# Nanobody design against a putative pterin-4-alpha-carbinolamine dehydratase

The target was a putative pterin-4-alpha-carbinolamine dehydratase from unclassified Elusimicrobiota.

Target sequence: MEALKEEEIQEKLRYLPNWKVENNTLVRMQTFPNYLDALEFVYKVGHAAETADHHPDIFMNYKRVTVKYWTHRANGITELDFKMAGIVEKLVTENYHERDAKN

Starting nanobody, numbered sequentially along the chain: QVQLVESGGGSVQAGGSLRLSCAASGSIHKIFIMGWFRQAPGKEREGVAALRRMTGRTYYADSVKGRFTVSLDNAKNTVYLQMNSLKPEDTALYYCAARETLKGDFSDLERYKYWGQGTQVTVSA

The two are predicted to dock like this:
């Protein structure tokens, strides 16, 4: 498992428009309509991470959740980090959508 | 991976009460909505009530609002349906169901991945 080069990272990011790179780390932010929805999202992310045995940093600031992925032993972003970002993105789009929040 | 076991069905007179139980076991961390459906003879299976496990939010079909209450005992991973003021029209086979996804109406049958075997409720006039 090797760290991806910047060109590879930028190409893969084209398919993950809600993700960005900060300090050699994949980062995604999501704001939720209320605190318990945010906590429920953290729970779903945590279990997905446990299943994959590859864990993110998760920051919860009231209704805002930031998920960060990088691979410590590779000292950078790897294919596995992008796989996890895809899984997290599916969790958001399949369960938490800005337009569905008003229902 | 997830097993649902219903209990509490039976026969009552109109105006009576019953409480259904549904115990969940297995990979319960995958369950985010638990709900109740019913099917009367010759009719399509319809949503009755549901509960969003992590937030406590509840959903009810209009035909049962004010008469039925769905609740959850997290310690036992058991969802209940308290049915009061029962009518003959409530006669049906009642199913417990659970789903992993939150999007869509609580009554969308196709979104429920796990189903119990059903328990009969019969309400006589």
């Amino acid at each position: 498992m090797e760290a991806l080069k910047e060109e590879e990272i930028q190409e893969k990011l084209r398919y993950l428009p809600n993700w960005k790179v900060e300090n050699n780390t994949l980062v995604r932010m999501q704001t939720f309509p209320n605190y318990l929805d945010a906590l429920e999202f953290v729970y779903k992310v945590g279990h997905a991470a446990e299943t994959a045995d590859h864990h993110p940093d998760i920051f919860m600031n009231y209704k805002r959740v930031t998920v960060k992925y990088w691979t410590h032993r590779a000292n950078g972003i790897t294919e596995l980090d992008f796989k996890m970002a895809g899984i997290v993105e599916k969790l958001v789009t399949e369960n938490y959508h800005e337009r569905d929040a008003k229902n | 991976q997830v097993q649902l076991v219903e209990s509490g069905g039976g026969s009552v007179q109109a105006g009576g009460s019953l409480r259904l139980s549904c115990a969940a076991s297995g990979s319960i961390h995958k369950i985010f909505i638990m709900g109740w459906f019913r099917q009367a003879p010759g009719k399509e299976r319809e949503g009755v009530a549901a509960l969003r496990r992590m937030t406590g939010r509840t959903y009810y079909a209009d035909s049962v609002k004010g008469r039925f209450t769905v609740s959850l005992d997290n310690a036992k991973n058991t969802v209940y349906l308290q049915m009061n003021s029962l009518k003959p029209e409530d006669t049906a086979l009642y199913y417990c169901a659970a789903r992993e996804t939150l999007k869509g109406d609580f009554s969308d049958l196709e979104r429920y991945k796990y189903w119990g075997q059903g328990t009969q409720v019969t309400v006589s006039a």

All structures and binding effects described here were computed, and none was measured.

## 1. Phe32→Leu

With Phe32→Leu, the binder was expected to bind much less tightly than the starting design, which served as the baseline. Phe32, in CDR1, had packed against Glu40, Tyr43 and Lys44 on a target helix, and the variant had no reliably modelled complex. Leucine is also hydrophobic, but it may have lacked the reach and flat face needed to cover these side chains.

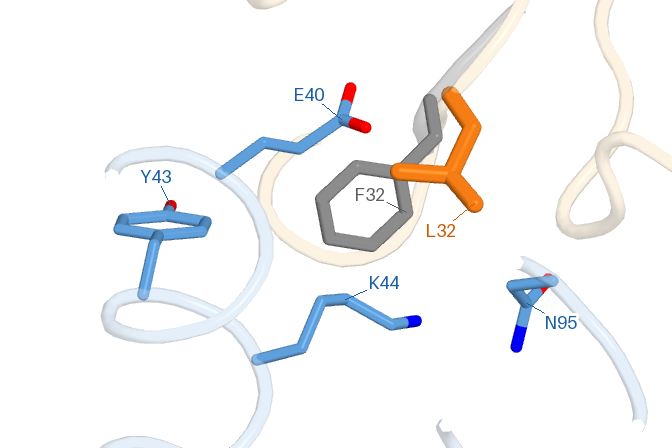
Phe32→Leu near target Glu40, Tyr43, Lys44 and Asn95, with the old side chain gray, the new one orange and target residues blue. Dashes in these pictures mark polar contacts in a single prediction; only those that persist from model to model count as bonds in the text.

## 2. Arg52→Ser/Leu102→Val

For Arg52→Ser/Leu102→Val, predicted binding moved sharply downward. In CDR2, Arg52 had formed salt bridges with target Asp37 and Glu40. In CDR3, Leu102 had rested against target Lys44, Asn95 and Tyr96, its backbone hydrogen-bonded to Asn95. Serine removed the charge and valine shortened the hydrophobic side chain, so either could explain why no dependable binding mode emerged.

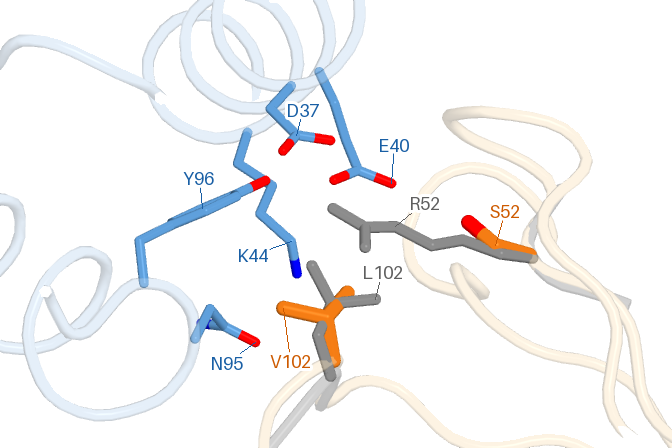
Arg52→Ser/Leu102→Val laid onto the baseline pose, near target Asp37, Glu40, Lys44, Asn95 and Tyr96.

## 3. Leu102→Tyr/Lys103→Pro

The Leu102→Tyr/Lys103→Pro variant was predicted to be a greatly impaired binder, and its position on the target was uncertain. Binder Lys103 had lain against target Glu94 and formed a salt bridge with target Asp100. Proline removed that charge and restricted the backbone, while tyrosine added bulk beside target Asn95. The two effects could not be separated.

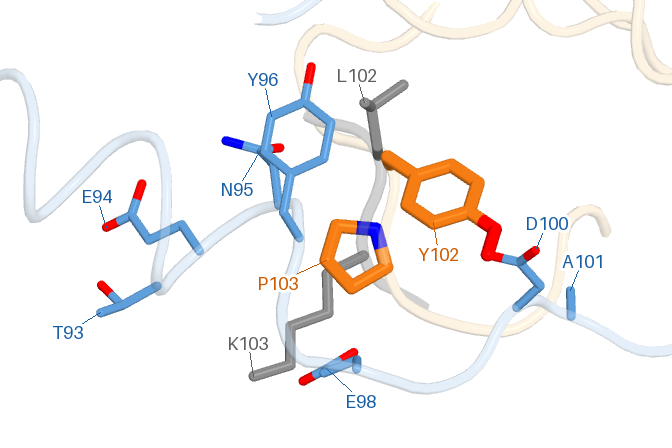
Leu102→Tyr/Lys103→Pro near target Glu94, Asn95, Tyr96 and Asp100.

## 4. Phe32→Leu/Arg52→Glu

With Phe32→Leu/Arg52→Glu, much weaker binding was expected, and no convincing complex formed. Glutamate put a negative charge where arginine had paired with target Asp37 and Glu40, which would probably be repulsive. However, Phe32→Leu had already caused a large predicted loss alone, so this candidate said little about the charge reversal itself.

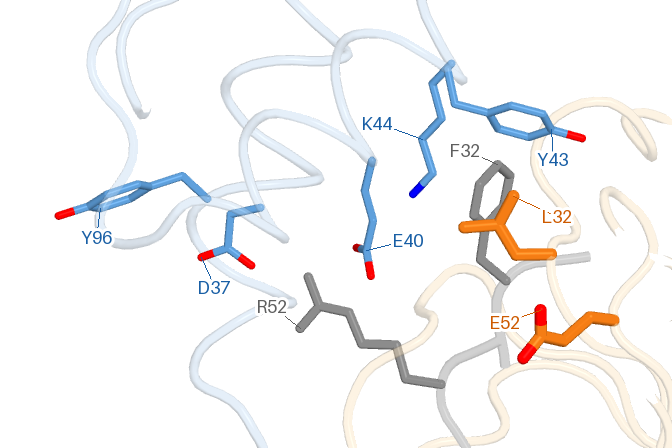
Phe32→Leu/Arg52→Glu near target Asp37, Glu40, Tyr43 and Lys44.

## 5. Thr55→Glu/Glu100→Asp

Thr55→Glu/Glu100→Asp sent predicted binding steeply down and left the docking unresolved. Thr55, in CDR2, had touched target Leu36, and glutamate brought a charge to this hydrophobic spot next to acidic Asp37. Binder Glu100, in CDR3, had hydrogen-bonded to target Lys44 through its backbone. Aspartate could in principle keep that bond but might alter the loop's shape. Neither substitution was tested alone.

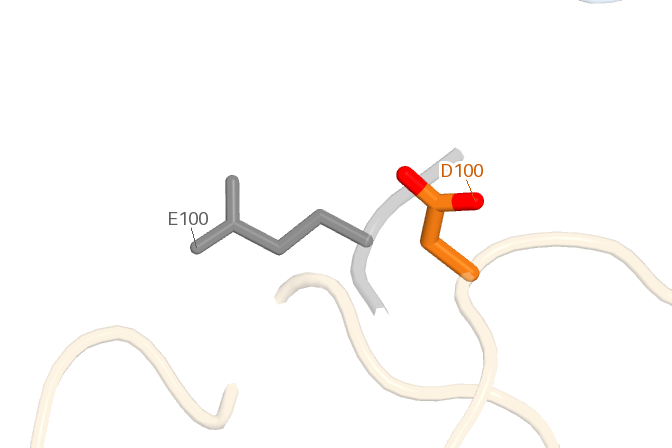
Glu100→Asp, with no target residue close enough to be drawn.

## 6. Leu102→Trp/Lys103→Arg

The Leu102→Trp/Lys103→Arg variant was modelled as a far poorer binder, with no trustworthy placement. Arginine preserved the positive charge that had paired with target Asp100, whereas tryptophan was much larger than the leucine beside target Asn95 and Tyr96. Crowding at binder position 102 was plausible, although arginine's different shape could also have mattered.

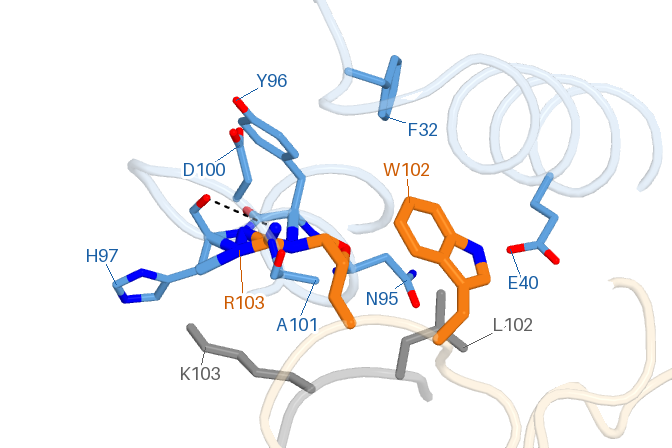
Leu102→Trp/Lys103→Arg near target Glu40, Asn95, Tyr96 and Asp100.

## 7. Phe32→Asn

With Phe32→Asn, the binder was expected to hold the target far more weakly. A small polar amide replaced the ring that had covered target Glu40, Tyr43 and Lys44, and the complex could not be modelled reliably. Together with the leucine result, this suggested that the site needed a large, flat side chain, and that neither hydrophobicity nor hydrogen-bonding capacity was enough.

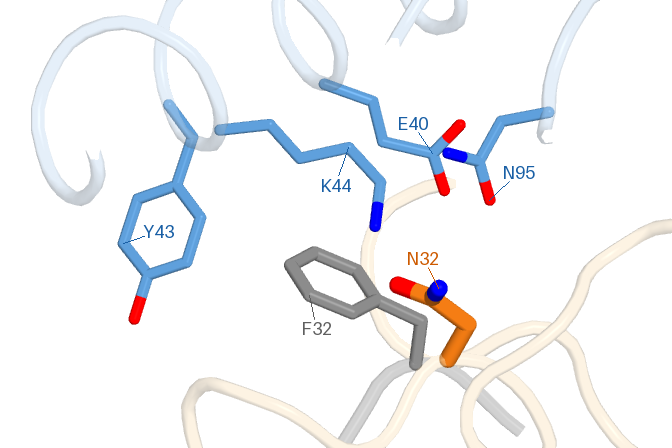
Phe32→Asn near target Glu40, Tyr43, Lys44 and Asn95.

## 8. Met54→Leu

For Met54→Leu, predicted binding moved upward, and this candidate became the baseline. Leucine, in CDR2, packed against target Glu40 and Tyr43 just as methionine had. The contacts changed elsewhere: the backbones of binder His29, Lys30 and Ile31 gained hydrogen bonds to target Lys44. Binder Glu100 lost its bond to that lysine, and binder Phe32 lost contact with target Tyr43.

The branched, less flexible leucine may have seated the binder so that CDR1 could gather around Lys44. Backbone carbonyls are good partners for a lysine's charged tip.

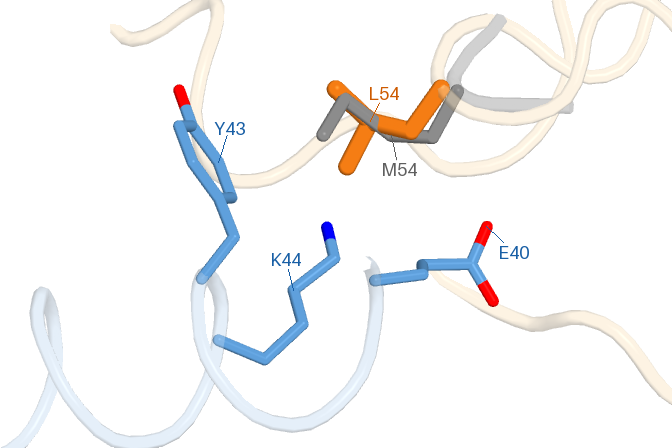
Met54→Leu near target Glu40, Tyr43 and Lys44.

## 9. Arg52→Gly

The Arg52→Gly variant was predicted to be severely impaired, with no settled binding mode. This substitution isolated the position, removing the side chain that had bridged target Asp37 and Glu40. Loss of that charge pairing was the likely cause, though glycine may also have loosened CDR2.

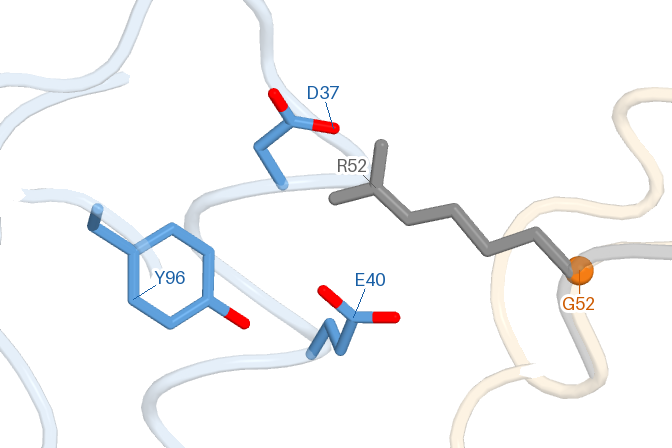
Arg52→Gly laid onto the baseline pose, near target Asp37, Glu40 and Tyr96.

## 10. His29→Ser/Leu54→Tyr

With His29→Ser/Leu54→Tyr, the binder was expected to bind much less tightly, and its orientation was uncertain. His29, in CDR1, had packed against target Tyr43 and His47 while its backbone bonded to Lys44. Serine offered little surface for such packing, and tyrosine placed a bulky ring where leucine had met target Glu40 and Tyr43. Either could have disturbed the fit along the helix.

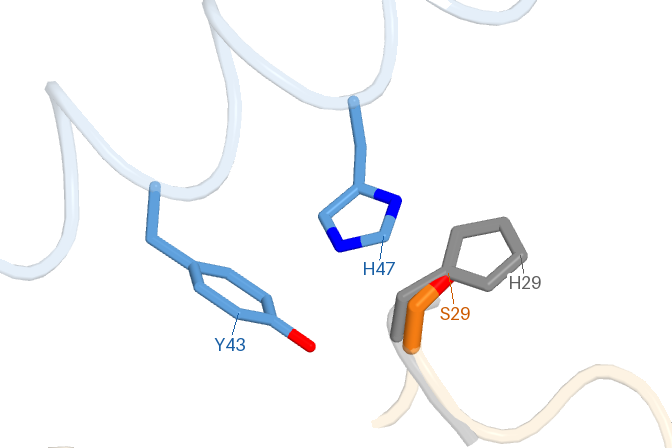
His29→Ser laid onto the baseline pose, near target Tyr43 and His47.

## 11. Arg52→Val/Leu54→Phe

Predicted binding fell steeply with Arg52→Val/Leu54→Phe, which gave no credible complex. Valine could not form the salt bridges to target Asp37 and Glu40, and phenylalanine enlarged the side chain facing Glu40 and Tyr43. Given the glycine result, losing Arg52 might have been sufficient, leaving the effect of phenylalanine unknown.

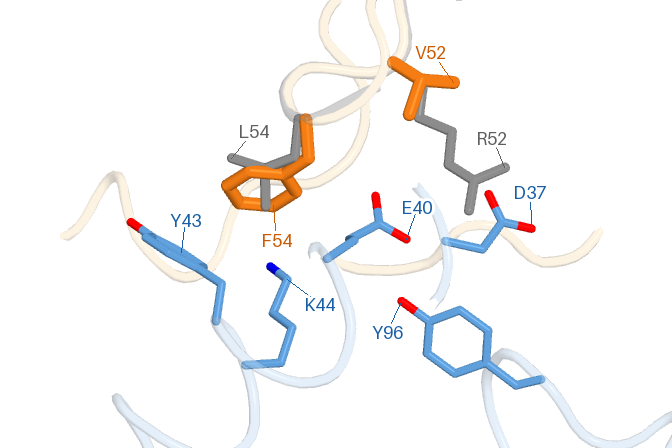
Arg52→Val/Leu54→Phe laid onto the baseline pose, near target Asp37, Glu40, Tyr43 and Lys44.

## 12. Leu54→Tyr

The Leu54→Tyr variant was computed to be a much weaker binder. Tyrosine kept the contacts with target Glu40 and Tyr43 and also reached Lys44, while binder Arg57 gained a salt bridge to target Asp37. However, binder Ile31 lost its backbone bond to Lys44. Binder Arg53 lost a hydrogen bond to Tyr43, along with its unfavorable closeness to Lys44.

The larger ring probably disturbed the arrangement around that lysine. The result also meant that the loss in candidate 10 could not be pinned on His29→Ser.

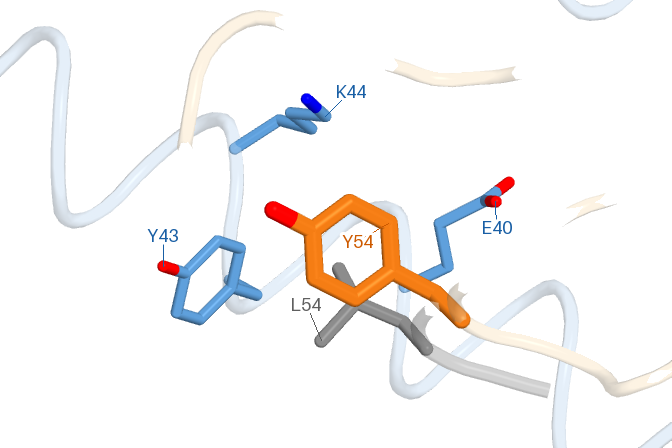
Leu54→Tyr near target Glu40, Tyr43 and Lys44.

## 13. Asp105→Gly/Phe106→Trp

With Asp105→Gly/Phe106→Trp, the binder was expected to bind more tightly, and both substitutions were carried into the baseline. Neither CDR3 position made steady contact with the target before or after, but binder Thr101 gained a hydrogen bond to target Asn95. A more flexible backbone, a lost negative charge or a larger ring might have repositioned the loop. The contacts did not show which mattered.

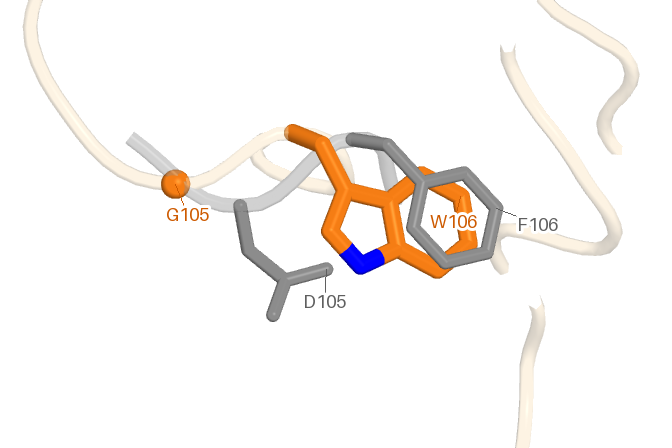
Asp105→Gly/Phe106→Trp, with no target residue close enough to be drawn.

## 14. Ile31→Tyr/Leu102→Phe

For Ile31→Tyr/Leu102→Phe, predicted binding dropped sharply, and no reliable pose remained. The backbone of binder Ile31 had bonded to target Lys44, while binder Leu102 had bonded to Asn95 and packed against Asn95 and Tyr96. Larger rings could have displaced either backbone bond. Like the earlier aromatic substitutions at position 102, this one had a partner that could share the blame.

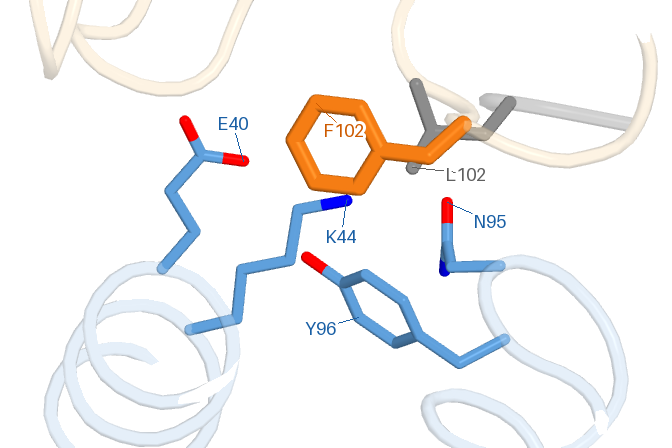
Leu102→Phe near target Glu40, Lys44, Asn95 and Tyr96.

## 15. Arg53→Ile/Asp108→Ala

The Arg53→Ile/Asp108→Ala variant was predicted to be an improved binder and became the baseline. Arg53, in CDR2, had held a positive charge close to target Lys44, whereas isoleucine made no lasting target contact. Position 108, in CDR3, had none as either residue. The gain came despite the loss of binder Lys30's backbone bond to Lys44. Relief of charge repulsion was a reasonable explanation, but an indirect contribution from Asp108→Ala could not be excluded.

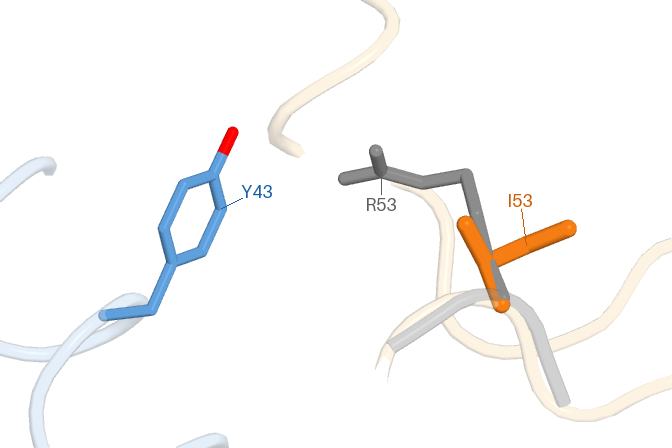
Arg53→Ile near target Tyr43.

## 16. Leu102→Tyr/Lys103→Pro

With Leu102→Tyr/Lys103→Pro, far weaker binding was expected on this baseline too, again without a dependable complex. Binder Lys103 now only grazed target Glu94, Asn95 and Asp100, so a lost salt bridge was an unlikely cause. Binder Leu102 had still packed against Asn95 and bonded to it through the backbone. Tyrosine's bulk or proline's rigidity more plausibly disrupted that contact.

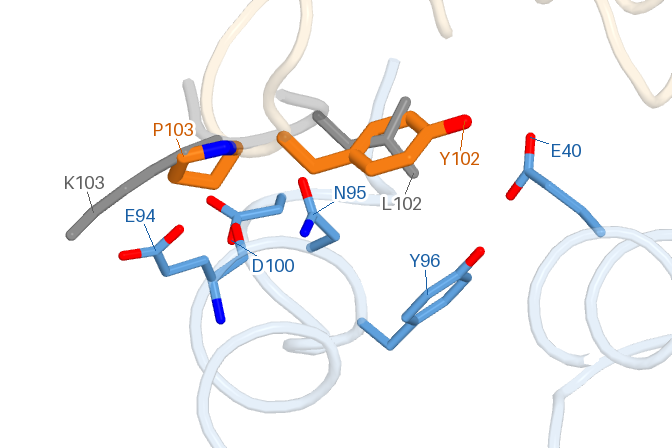
Leu102→Tyr/Lys103→Pro laid onto the baseline pose, near target Glu94, Asn95, Tyr96 and Asp100.

## 17. His29→Tyr/Gly105→Tyr

His29→Tyr/Gly105→Tyr left predicted binding about level, and the baseline was kept. Tyr29 reproduced histidine's packing on target Tyr43 and His47 and its backbone bond to Lys44. Tyr105 packed against target Asn103, which glycine had only brushed, and binder Lys30 regained its bond to Lys44. Both sites appeared to accommodate a ring, though the added contacts brought no net benefit and opposing effects may have cancelled.

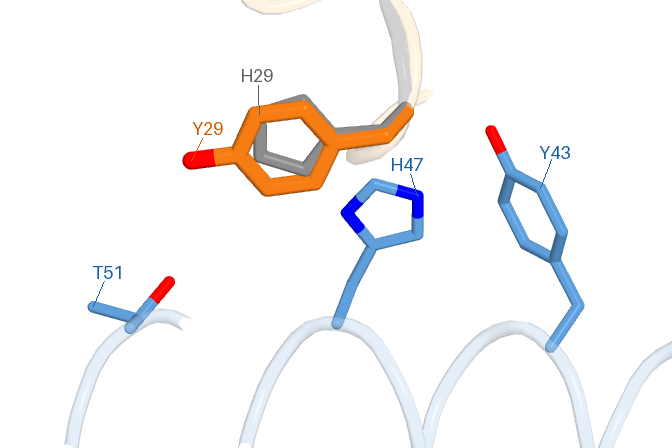
His29→Tyr near target Tyr43, His47 and Thr51.

## 18. Leu102→Asn

The Leu102→Asn variant was predicted to be an impaired binder and was not kept. Asparagine retained the packing and backbone bond with target Asn95. It added hydrogen bonds to the backbones of target Asn95 and Ala101, and packed against target Asp100. Binder Tyr59 also reached target Ala101 and Lys102, and binder Thr101 bonded to the backbone of target Glu94.

These extra contacts did not explain the decline. Burying a polar amide in place of leucine may have cost more in lost hydration than the new bonds repaid.

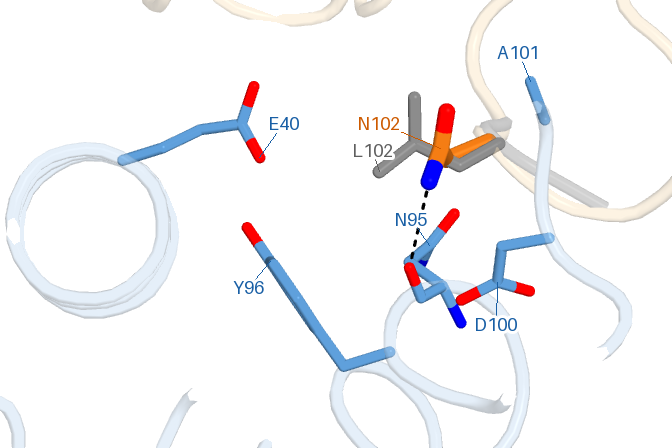
Leu102→Asn near target Asn95, Tyr96, Asp100 and Ala101.

## 19. Arg52→Phe

With Arg52→Phe, the binder was expected to bind far less tightly and could not be docked convincingly. Phenylalanine supplied bulk but no charge to pair with target Asp37 and Glu40. Since both glycine and a large ring had caused steep predicted losses, arginine's long, positively charged side chain was probably what this site required.

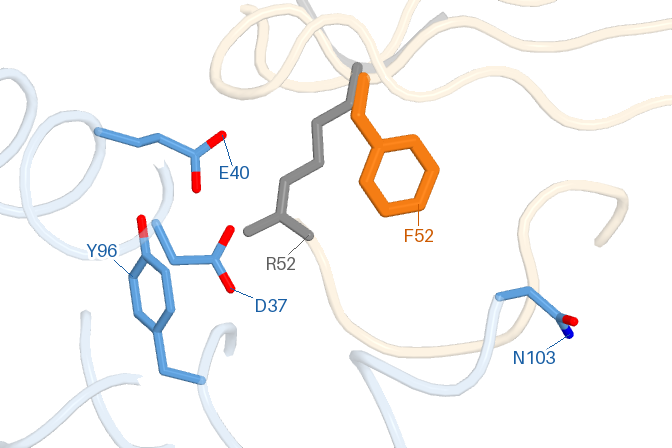
Arg52→Phe laid onto the baseline pose, near target Asp37, Glu40, Tyr96 and Asn103.

## The best design and what the target favored

Candidate 15 was the best design, carrying Arg53→Ile/Met54→Leu/Asp105→Gly/Phe106→Trp/Asp108→Ala. It was predicted to bind far better than the start, and its interface was modelled with confidence.

Final sequence: QVQLVESGGGSVQAGGSLRLSCAASGSIHKIFIMGWFRQAPGKEREGVAALRILTGRTYYADSVKGRFTVSLDNAKNTVYLQMNSLKPEDTALYYCAARETLKGGWSALERYKYWGQGTQVTVSA

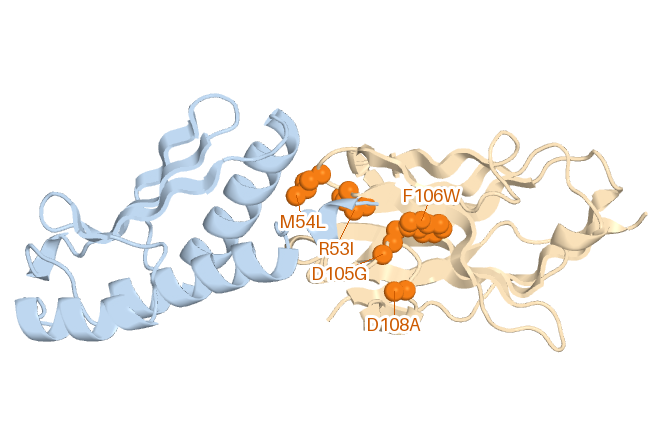
The final complex, with the target pale blue, the binder pale orange and side chains that differ from the start shown as orange spheres.

Along the target's helical face, the predictions favored arginine at binder position 52 to pair with Asp37 and Glu40. They favored phenylalanine at 32, which finally packed against target Glu40, Lys44, Leu91 and Asn95. At 54, leucine suited target Glu40 and Tyr43 better than methionine or tyrosine did. A ring at 29, histidine or apparently tyrosine, covered target Tyr43 and His47, while binder Thr55 touched Leu36 and Glu40. Target Lys44 was held by the backbones of binder residues 29 and 31, and probably preferred no positive neighbor at 53.

Toward the target's C-terminus, the predictions favored leucine at binder position 102 against Asn95, supported by a hydrogen bond from binder Thr101. In the final model, binder Arg57 and Trp106 also packed against target Asn103, and Arg57 bonded to the backbone of target Lys102.

The predictions argued against removing the charge at binder position 52, shrinking the ring at 32, or placing tyrosine at 54 or asparagine at 102. Aromatic residues at 102 and proline at 103 were also suspect, though tested only in pairs. Additional contacts did not reliably raise predicted affinity, and every improvement kept Phe32, Arg52 and Leu102 while adjusting the binder residues around them.